Ranking nanobody variants against a PrtN family protein

The target is a pyocin activator PrtN family protein from Pseudomonadota.

Target sequence: MSISLREAFLDAILDGTLGKGLLVTRQEVIALFPGFSENYKKVFLSNSEMSTATHSPTYKKFTQRVSDGIYRVHPQVLVERLSEREQQLAG

Starting nanobody, numbered sequentially rather than by an antibody scheme: EVQLLESGGGEVQPGGSLRLSCAASGFTGFILLMSWYRQAPGKQREWVSTITGGGITYYAESVKGRFTISRDNAKNTLYLQMSSLRAEDTAVYYCAAIEMVPIDPSGSGYRASLYWGQGTLVTVKP

Modelled complex:
């Protein structure tokens, strides 16, 4: 099964190849995921941005804009993704 | 091997307060984040709050304004100060951490590992 951009993105953070801690940039996303279209990569972080009225992420909304082109990833989705990876590996 | 040990749970009246602790030991890398989760009987585990290695805090909407997460770096201990407790806060509370351990001493890759504590019970009486 092919991996989604969301999964590849979260895995890159967890593998230490993307971002600084929870901070990531639009340019990093564009540069690091050659299997996805440029237009999709350009808007991935902004399209995943949480509403300012919410404090909990959803599957599709899990970033917070810090400044132009710089986003923070909500930590809950990293815990969830790592839990998923551990269950897949335990097989 | 990382070990997380929660304490501080107990019974409390509505409107009361409790402070949970999670003593952490055995890290060989660095901590990306530490979190509190909770699980009420018959429900799925629910995220409560997170503090990052850099001190940024996050809260679930249901607890914001009532709970405060903090960390004492000298004691390597995570805290959750709970106030204005309600019956729906009754649950077993779990501490969790993500550790980033370098794969290669000369490289930049890491292996992320997720650790959980055993849990501490909080009961808010009706």
């Amino acid at each position: 099964m092919s991996i989604s951009l969301r999964e590849a993105f979260l895995d890159a953070i967890l593998d230490g190849t993307l971002g600084k801690g929870l901070l990531v940039t639009r340019q990093e996303v564009i540069a690091l995921f050659p299997g996805f279209s440029e237009n999709y990569k350009k808007v991935f972080l902004s399209n995943s941005e949480m509403s300012t009225a919410t404090h909990s992420p959803t599957y599709k909304k899990f970033t917070q804009r810090v400044s132009d082109g710089i986003y923070r990833v909500h930590p809950q989705v990293l815990v969830e993704r790592l839990s998923e990876r551990e269950q897949q590996l335990a097989g | 091997e990382v070990q997380l040990l929660e304490s501080g749970g107990g019974e409390v009246q509505p409107g009361g307060s409790l402070r949970l602790s999670c003593a952490a030991s055995g890290f060989t890398g660095f901590i990306l984040l530490m979190s509190w989760y909770r699980q009420a009987p018959g429900k799925q585990r629910e995220w409560v709050s997170t503090i990052t290695g850099g001190g940024i805090t996050y809260y679930a909407e249901s607890v914001k304004g009532r709970f405060t997460i903090s960390r004492d770096n000298a004691k390597n201990t995570l805290y959750l100060q709970m106030s204005s407790l309600r019956a729906e806060d009754t649950a077993v509370y779990y501490c969790a951490a993500i550790e980033m351990v370098p794969i290669d001493p000369s490289g930049s890759g890491y292996r992320a590992s997720l650790y959980w504590g055993q849990g501490t019970l909080v009961t808010v009486k009706p």

All structures and outcomes here are computed predictions, and none has been checked by experiment.

1. What does p.Leu114Asn, in the binder's CDR3, do to the starting design? Result: The variant is inferior by the score, so the start is retained. Leu114 lies against Val79, Leu82 and Ser83 on a target helix and has a backbone hydrogen bond to target Glu86. With asparagine, the binder cannot be placed reliably, so its new contacts are unknown. A polar amide is probably a poor partner for the helix's nonpolar side chains.

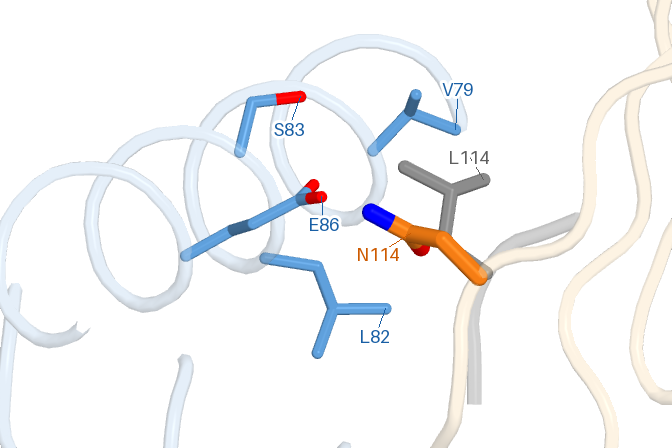
The p.Leu114Asn swap beside target Val79, Leu82, Ser83 and Glu86, with the old side chain gray, the new one orange and the target blue. Each close-up shows one of several predicted models, with close polar atoms joined by dashes; some don't hold up in repeat predictions, and the text doesn't count them.

2. How does p.Leu33Tyr/p.Thr52Val, spanning CDR1 and CDR2, compare with the start? Result: By the score it is inferior, and both swaps are dropped. Binder Leu33 rests on target Pro75, and binder Thr52 on target Leu22, but the variant's binding position is uncertain. Tyrosine may be too bulky beside the proline, while valine keeps threonine's shape without its hydroxyl. Either could be responsible.

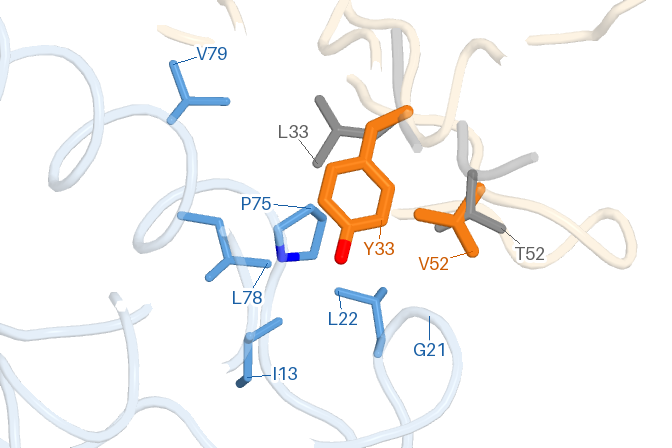
The p.Leu33Tyr/p.Thr52Val swaps, with target residues including Leu22, Pro75 and Val79.

3. What follows from p.Leu32Arg/p.Ile103Val, in CDR1 and CDR3? Result: The pair is inferior to the start by the score and is set aside. Binder Leu32 contacts the target loop at Gly21 and Leu22, whereas binder Ile103 has no consistent partner. No dependable complex is predicted after the change. Putting a charge at a nonpolar contact is a plausible cause, although neither swap is tested alone.

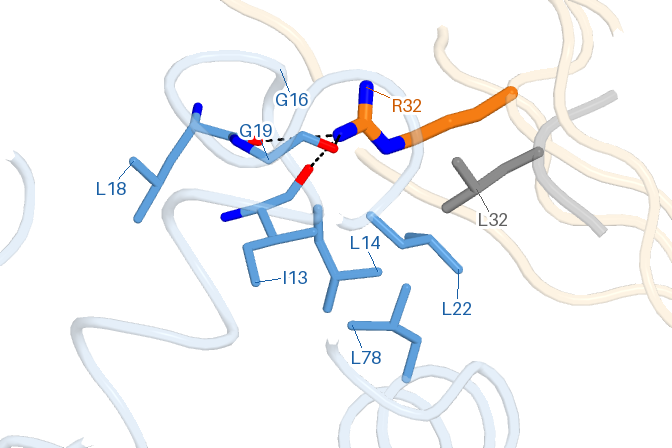
The p.Leu32Arg swap, with target residues including Ile13, Leu14 and Leu22.

4. How does the binder fare with p.Leu32Trp/p.Leu114Arg? Result: It is inferior by the score, and the start remains the best design so far. The two binder leucines meet separate patches, Leu32 at target Gly21 and Leu22, and Leu114 along the target helix bearing Val79 and Leu82. Their replacements leave the binder's placement unresolved. A large indole might crowd the loop, and a charged arginine might suit the helix poorly.

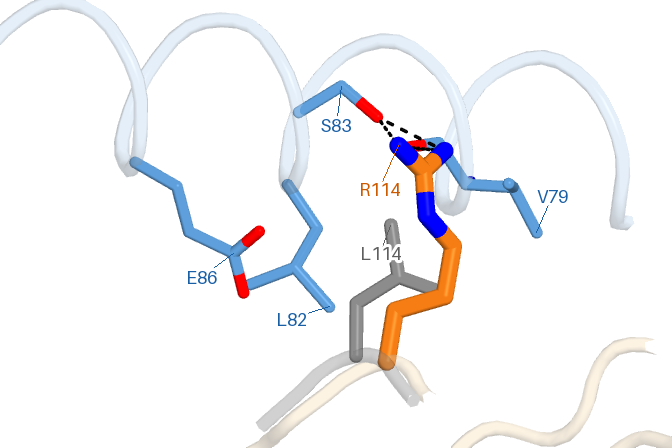
The p.Leu114Arg swap near target Val79, Leu82, Ser83 and Glu86.

5. Where does p.Leu32Val/p.Thr50Met, in CDR1 and CDR2, rank? Result: The score marks it inferior to the start, so it is not kept. Binder Thr50 sits against target Pro75, and the variant gives no trustworthy geometry for comparison. Methionine may be too long for that spot, or the shorter valine may fall short of the target loop that Leu32 reaches.

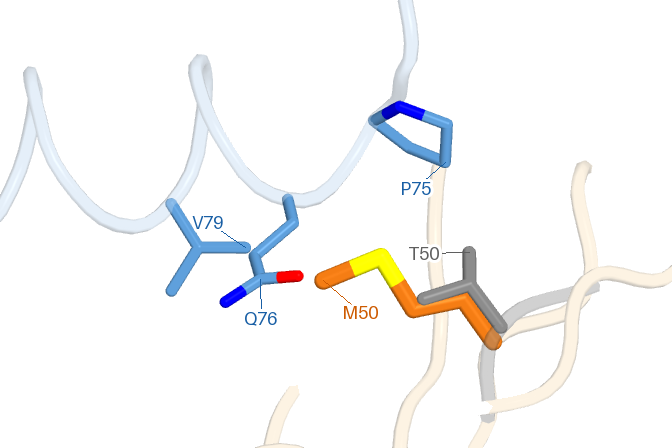
The p.Thr50Met swap with target Pro75, Gln76 and Val79.

6. What is the effect of p.Tyr110Lys/p.Leu114Ile, both in CDR3? Result: The variant is about level with the start by the score, and the start stays. Binder Tyr110 makes a backbone-to-backbone hydrogen bond with target Asp15, while Lys110 has no lasting contact. Binder Ile114 keeps target Val79 and Leu82 but gives up Ser83 and Glu86. Elsewhere, binder Leu33 reaches target Val79, and binder Ala112 gains a main-chain hydrogen bond with target Leu14. Binder Thr52 and Ile98 lose target Leu22 and Leu78, respectively. Gains and losses may cancel, with isoleucine apparently preserving the main hydrophobic role of position 114.

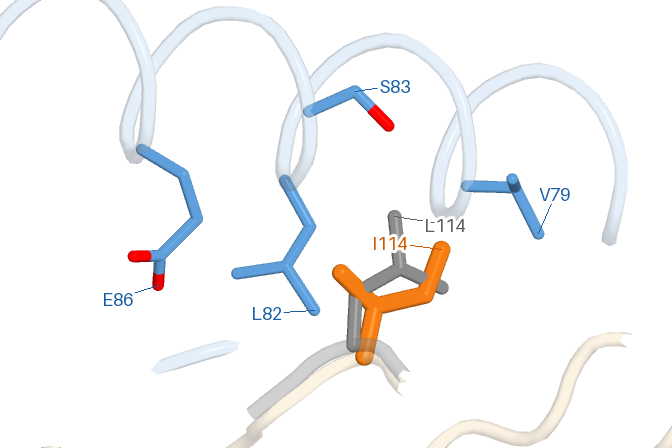
The p.Leu114Ile swap alongside target Val79, Leu82, Ser83 and Glu86.

7. What happens with p.Met100Gln, in CDR3? Result: This variant is far superior by the score and becomes the best design so far. Binder Met100 leans on target Leu14, whereas Gln100 hydrogen-bonds to the backbone of target Ile13 and Leu14. Binder Ile98 now also touches target Leu14, and binder Glu61 rests against target His55. Glutamine has about the reach of methionine but ends in an amide. Its partners lie near the end of a helix, where backbone carbonyls often lack hydrogen bonds, which probably explains why a polar group suits this position.

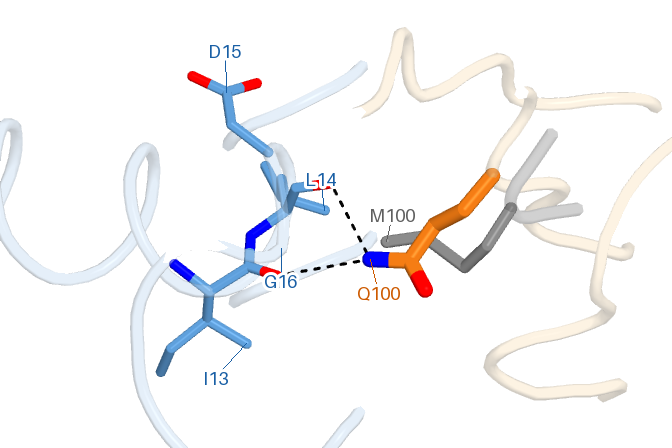
The p.Met100Gln swap with target Ile13, Leu14, Asp15 and Gly16.

8. With Gln100 in the binder, what does p.Gly109Arg/p.Tyr110Leu do in CDR3? Result: It is superior by the score, and both swaps are carried forward. Binder Leu110, like the tyrosine before it, pairs its backbone with that of target Asp15 and lies against Asp15 and Gly16. Binder Gly109 only grazes target Asp15, and Arg109 brushes both Asp15 and Thr17. Binder Ile56 also gains a contact with target Arg72. A positive charge near the aspartate may help, but the contacts change little and do not show which swap matters.

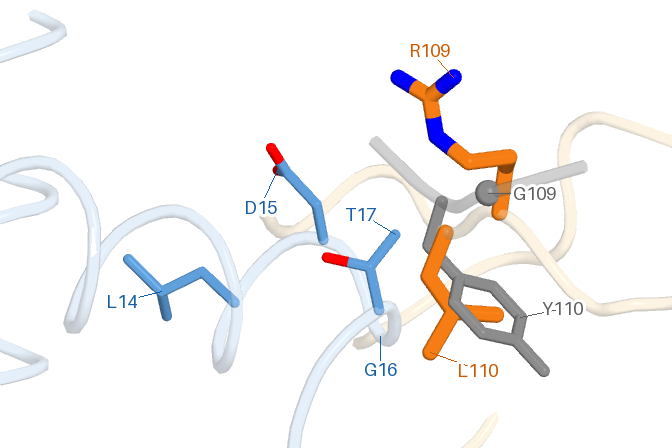
The p.Gly109Arg/p.Tyr110Leu swaps beside target Leu14, Asp15, Gly16 and Thr17.

9. How does p.Ala112Trp, in CDR3, compare with the best design so far? Result: It is far inferior by the score, so alanine stays. The methyl group of binder Ala112 fits against target Leu14 and Leu82, which come from different helices. With tryptophan, no reliable arrangement of the two proteins emerges. The site is hydrophobic, but it probably lacks room for an indole.

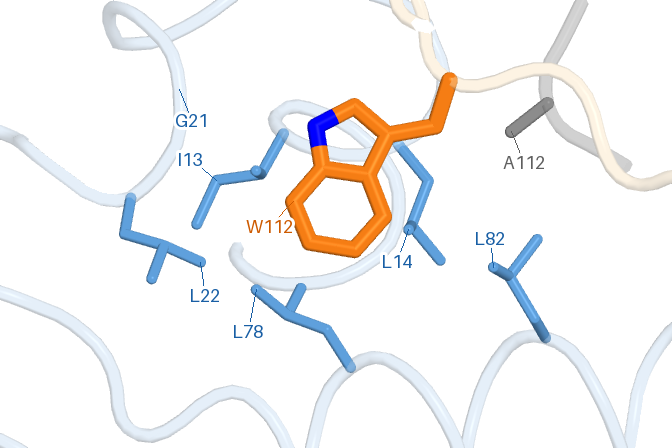
The p.Ala112Trp swap, with target residues including Leu14, Leu78 and Leu82.

10. What comes of p.Leu110Asn, in the same loop? Result: Asparagine is inferior by the score, and leucine is retained. Binder Asn110 preserves the main-chain hydrogen bond and the contact with target Asp15, but no longer meets Gly16. Binder Ile56 also parts from target Arg72. Since the hydrogen bond survives, the side chain seems to matter too: leucine and tyrosine can both cover target Gly16, which the smaller, polar asparagine does not.

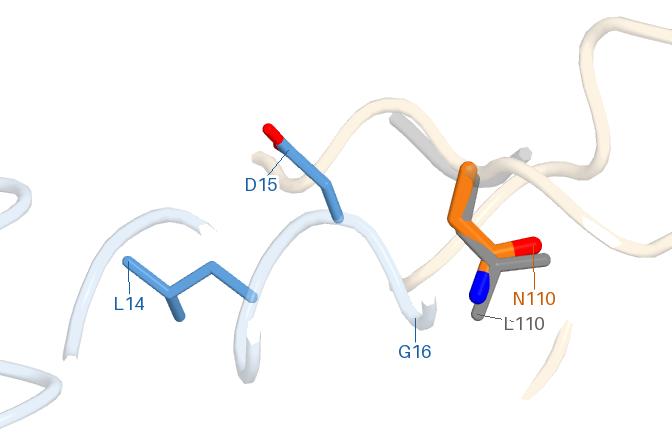
The p.Leu110Asn swap near target Leu14, Asp15 and Gly16.

11. Where does p.Tyr59Ser/p.Ile98Trp, in CDR2 and CDR3, stand? Result: By the score the pair is far inferior, and it is discarded. Binder Ile98 nestles among target Leu14, Leu78, Val79 and Leu82, while binder Tyr59 only skims target His55. The variant cannot be positioned with confidence. Overfilling the hydrophobic cluster is a likely explanation, though removing the tyrosine ring could also unsettle the nanobody itself.

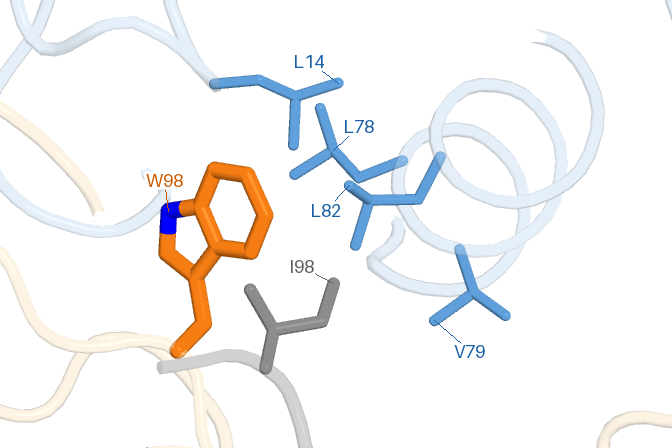
The p.Ile98Trp swap with target Leu14, Leu78, Val79 and Leu82.

12. What does p.Ile56Trp/p.Ala112Met, also in CDR2 and CDR3, bring? Result: The design is far inferior by the score, and neither swap is kept. Binder Ile56 sits against target Arg72, which Trp56 scarcely reaches. Binder Met112 still touches target Leu14 and adds a backbone-to-backbone hydrogen bond with it, but trades Leu82 for Leu78. Binder Glu61 gains a hydrogen bond to the backbone of target His55. Meanwhile, binder Leu32 and Thr52 both lose target Leu22, and binder Tyr58 loses its hydrogen bond to target Arg72. The added bulk at either position may shift the binder, making new contacts at the expense of existing ones.

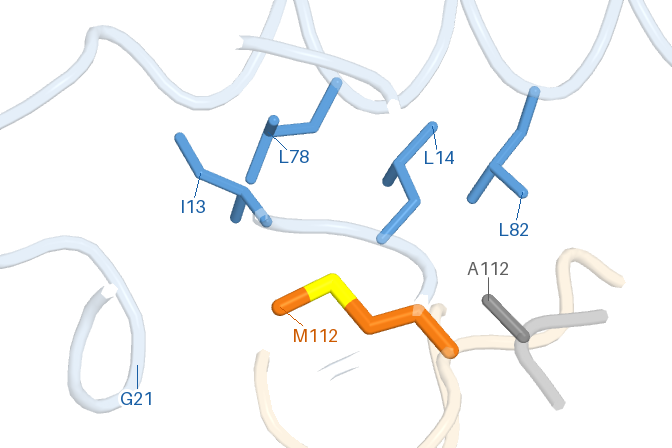
The p.Ala112Met swap, with target residues including Leu14, Leu78 and Leu82.

13. How does p.Ile98Tyr fare as a single CDR3 swap? Result: Tyrosine is far inferior by the score, so isoleucine remains. Binder Ile98 bridges target Leu14 and the helix carrying Leu78, Val79 and Leu82, whereas the Tyr98 variant has no well-defined placement. Here the loss can be assigned to position 98. A long, rigid ring with a hydroxyl tip probably fits this cluster badly, consistent with the tryptophan variant in step 11.

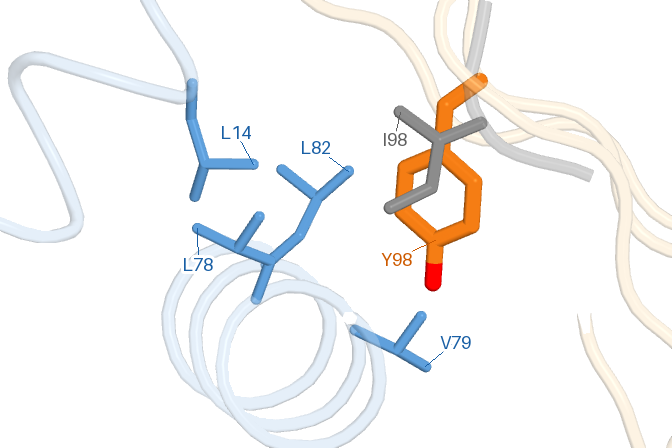
The p.Ile98Tyr swap among target Leu14, Leu78, Val79 and Leu82.

14. What happens when CDR3 carries p.Leu110His/p.Leu114Tyr? Result: The score rates it far inferior, and both leucines stay. Binder Leu110 engages target Asp15 and Gly16, and binder Leu114 covers target Val79 and Leu82. The new complex is too uncertain for contacts to be read. Each swap puts a more polar ring in place of an aliphatic side chain, and either or both may spoil the fit.

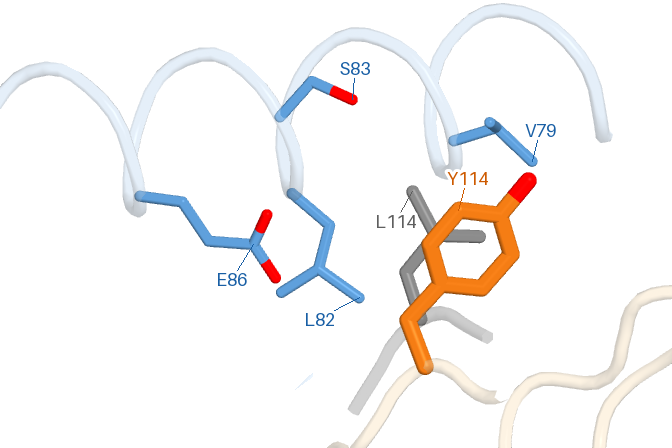
The p.Leu114Tyr swap beside target Val79, Leu82, Ser83 and Glu86.

15. What is the effect of p.Thr57Leu/p.Ile103Thr, in CDR2 and CDR3? Result: By the score it roughly ties with the best design so far, which is retained. Neither binder position touches the target consistently, before or after. Binder Arg109 settles against target Thr17, while binder Tyr58 loses its hydrogen bond to target Arg72. The swaps are probably tolerated because they lie outside the contact surface.

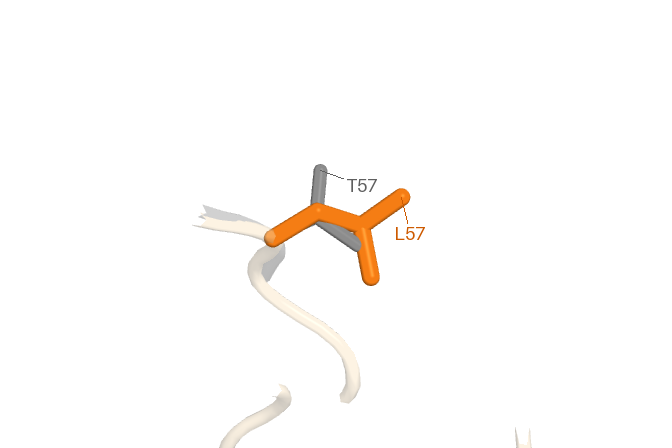
The p.Thr57Leu swap, with no target residue near enough to be drawn.

16. How does p.Thr57Leu/p.Tyr58Met, within CDR2, compare? Result: The pair is superior by the score and is kept. Binder position 57 still has no regular target partner. Binder Tyr58 contacts target Leu22, Arg72 and Pro75 and hydrogen-bonds to Arg72, while Met58 simply lies against Arg72 and Pro75. Trp47 in the binder's framework gains target Pro75. Binder Leu32 and Ile56 lose target Leu22 and Arg72, respectively, and binder Glu61 loses a hydrogen bond to target His55. With these losses, the contacts do not readily explain the gain. Flexible methionine may allow a better fit around the proline, and step 15 hints that Leu57 contributes little, but neither swap is isolated.

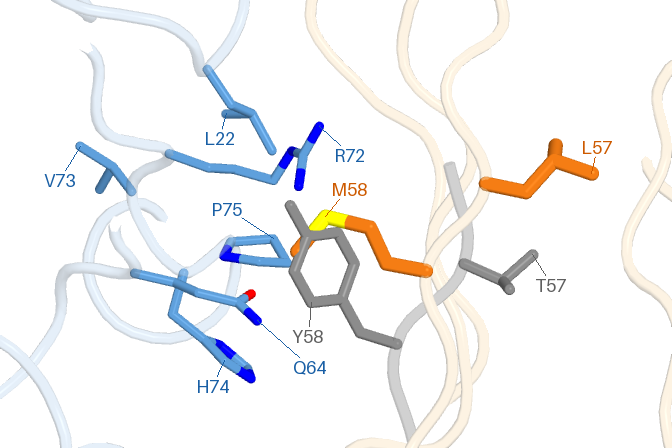
The p.Thr57Leu/p.Tyr58Met swaps, with target residues including Leu22, Arg72, His74 and Pro75.

The best design overall comes from step 16 and carries p.Thr57Leu/p.Tyr58Met/p.Met100Gln/p.Gly109Arg/p.Tyr110Leu. It is far superior to the start by the score, and its interface is predicted with confidence.

Final sequence: EVQLLESGGGEVQPGGSLRLSCAASGFTGFILLMSWYRQAPGKQREWVSTITGGGILMYAESVKGRFTISRDNAKNTLYLQMSSLRAEDTAVYYCAAIEQVPIDPSGSRLRASLYWGQGTLVTVKP

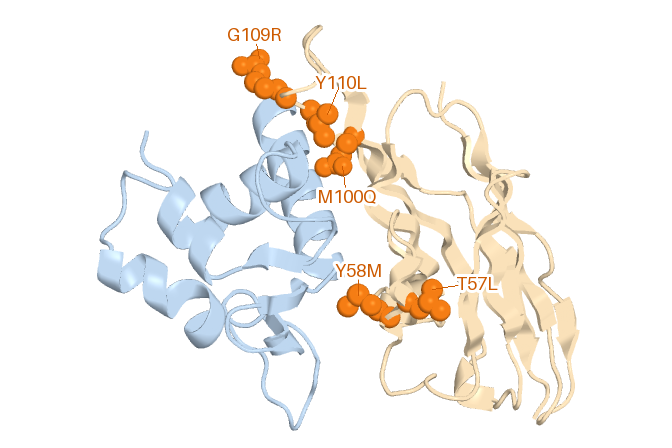
The whole final complex, with the target pale blue, the binder pale orange and side chains that differ from the start as orange spheres.

Against this target, the predictions favor compact, nonpolar CDR3 side chains over the patch formed by target Leu14, Leu78, Val79 and Leu82. In the binder, that means isoleucine at 98, alanine at 112 and leucine, or perhaps isoleucine, at 114, with framework Trp116 also meeting target Val79. Beside this patch they favor hydrogen bonds to the target backbone. Binder Gln100, reaching target Ile13 and Leu14, gives the clearest single gain. Binder position 110 pairs its backbone with target Asp15 and does better with leucine than asparagine, in designs that carry Arg109.

A second patch centers on target Pro75, which is surrounded by binder Leu33, Trp47, Thr50 and Met58, the last favored together with Leu57. Nearby, binder Leu32 and Thr52 meet target Gly21 and Leu22. These contacts appear to depend mainly on close nonpolar fit, and a hydrogen bond to target Arg72 seems dispensable.

The predictions argue against tyrosine at binder position 98, tryptophan at 112 and asparagine at 110 or 114. Evidence from paired swaps also suggests caution with tryptophan at 56 or 98, histidine at 110, methionine at 112, arginine or tyrosine at 114, and changes at 32, 33, 50 and 52.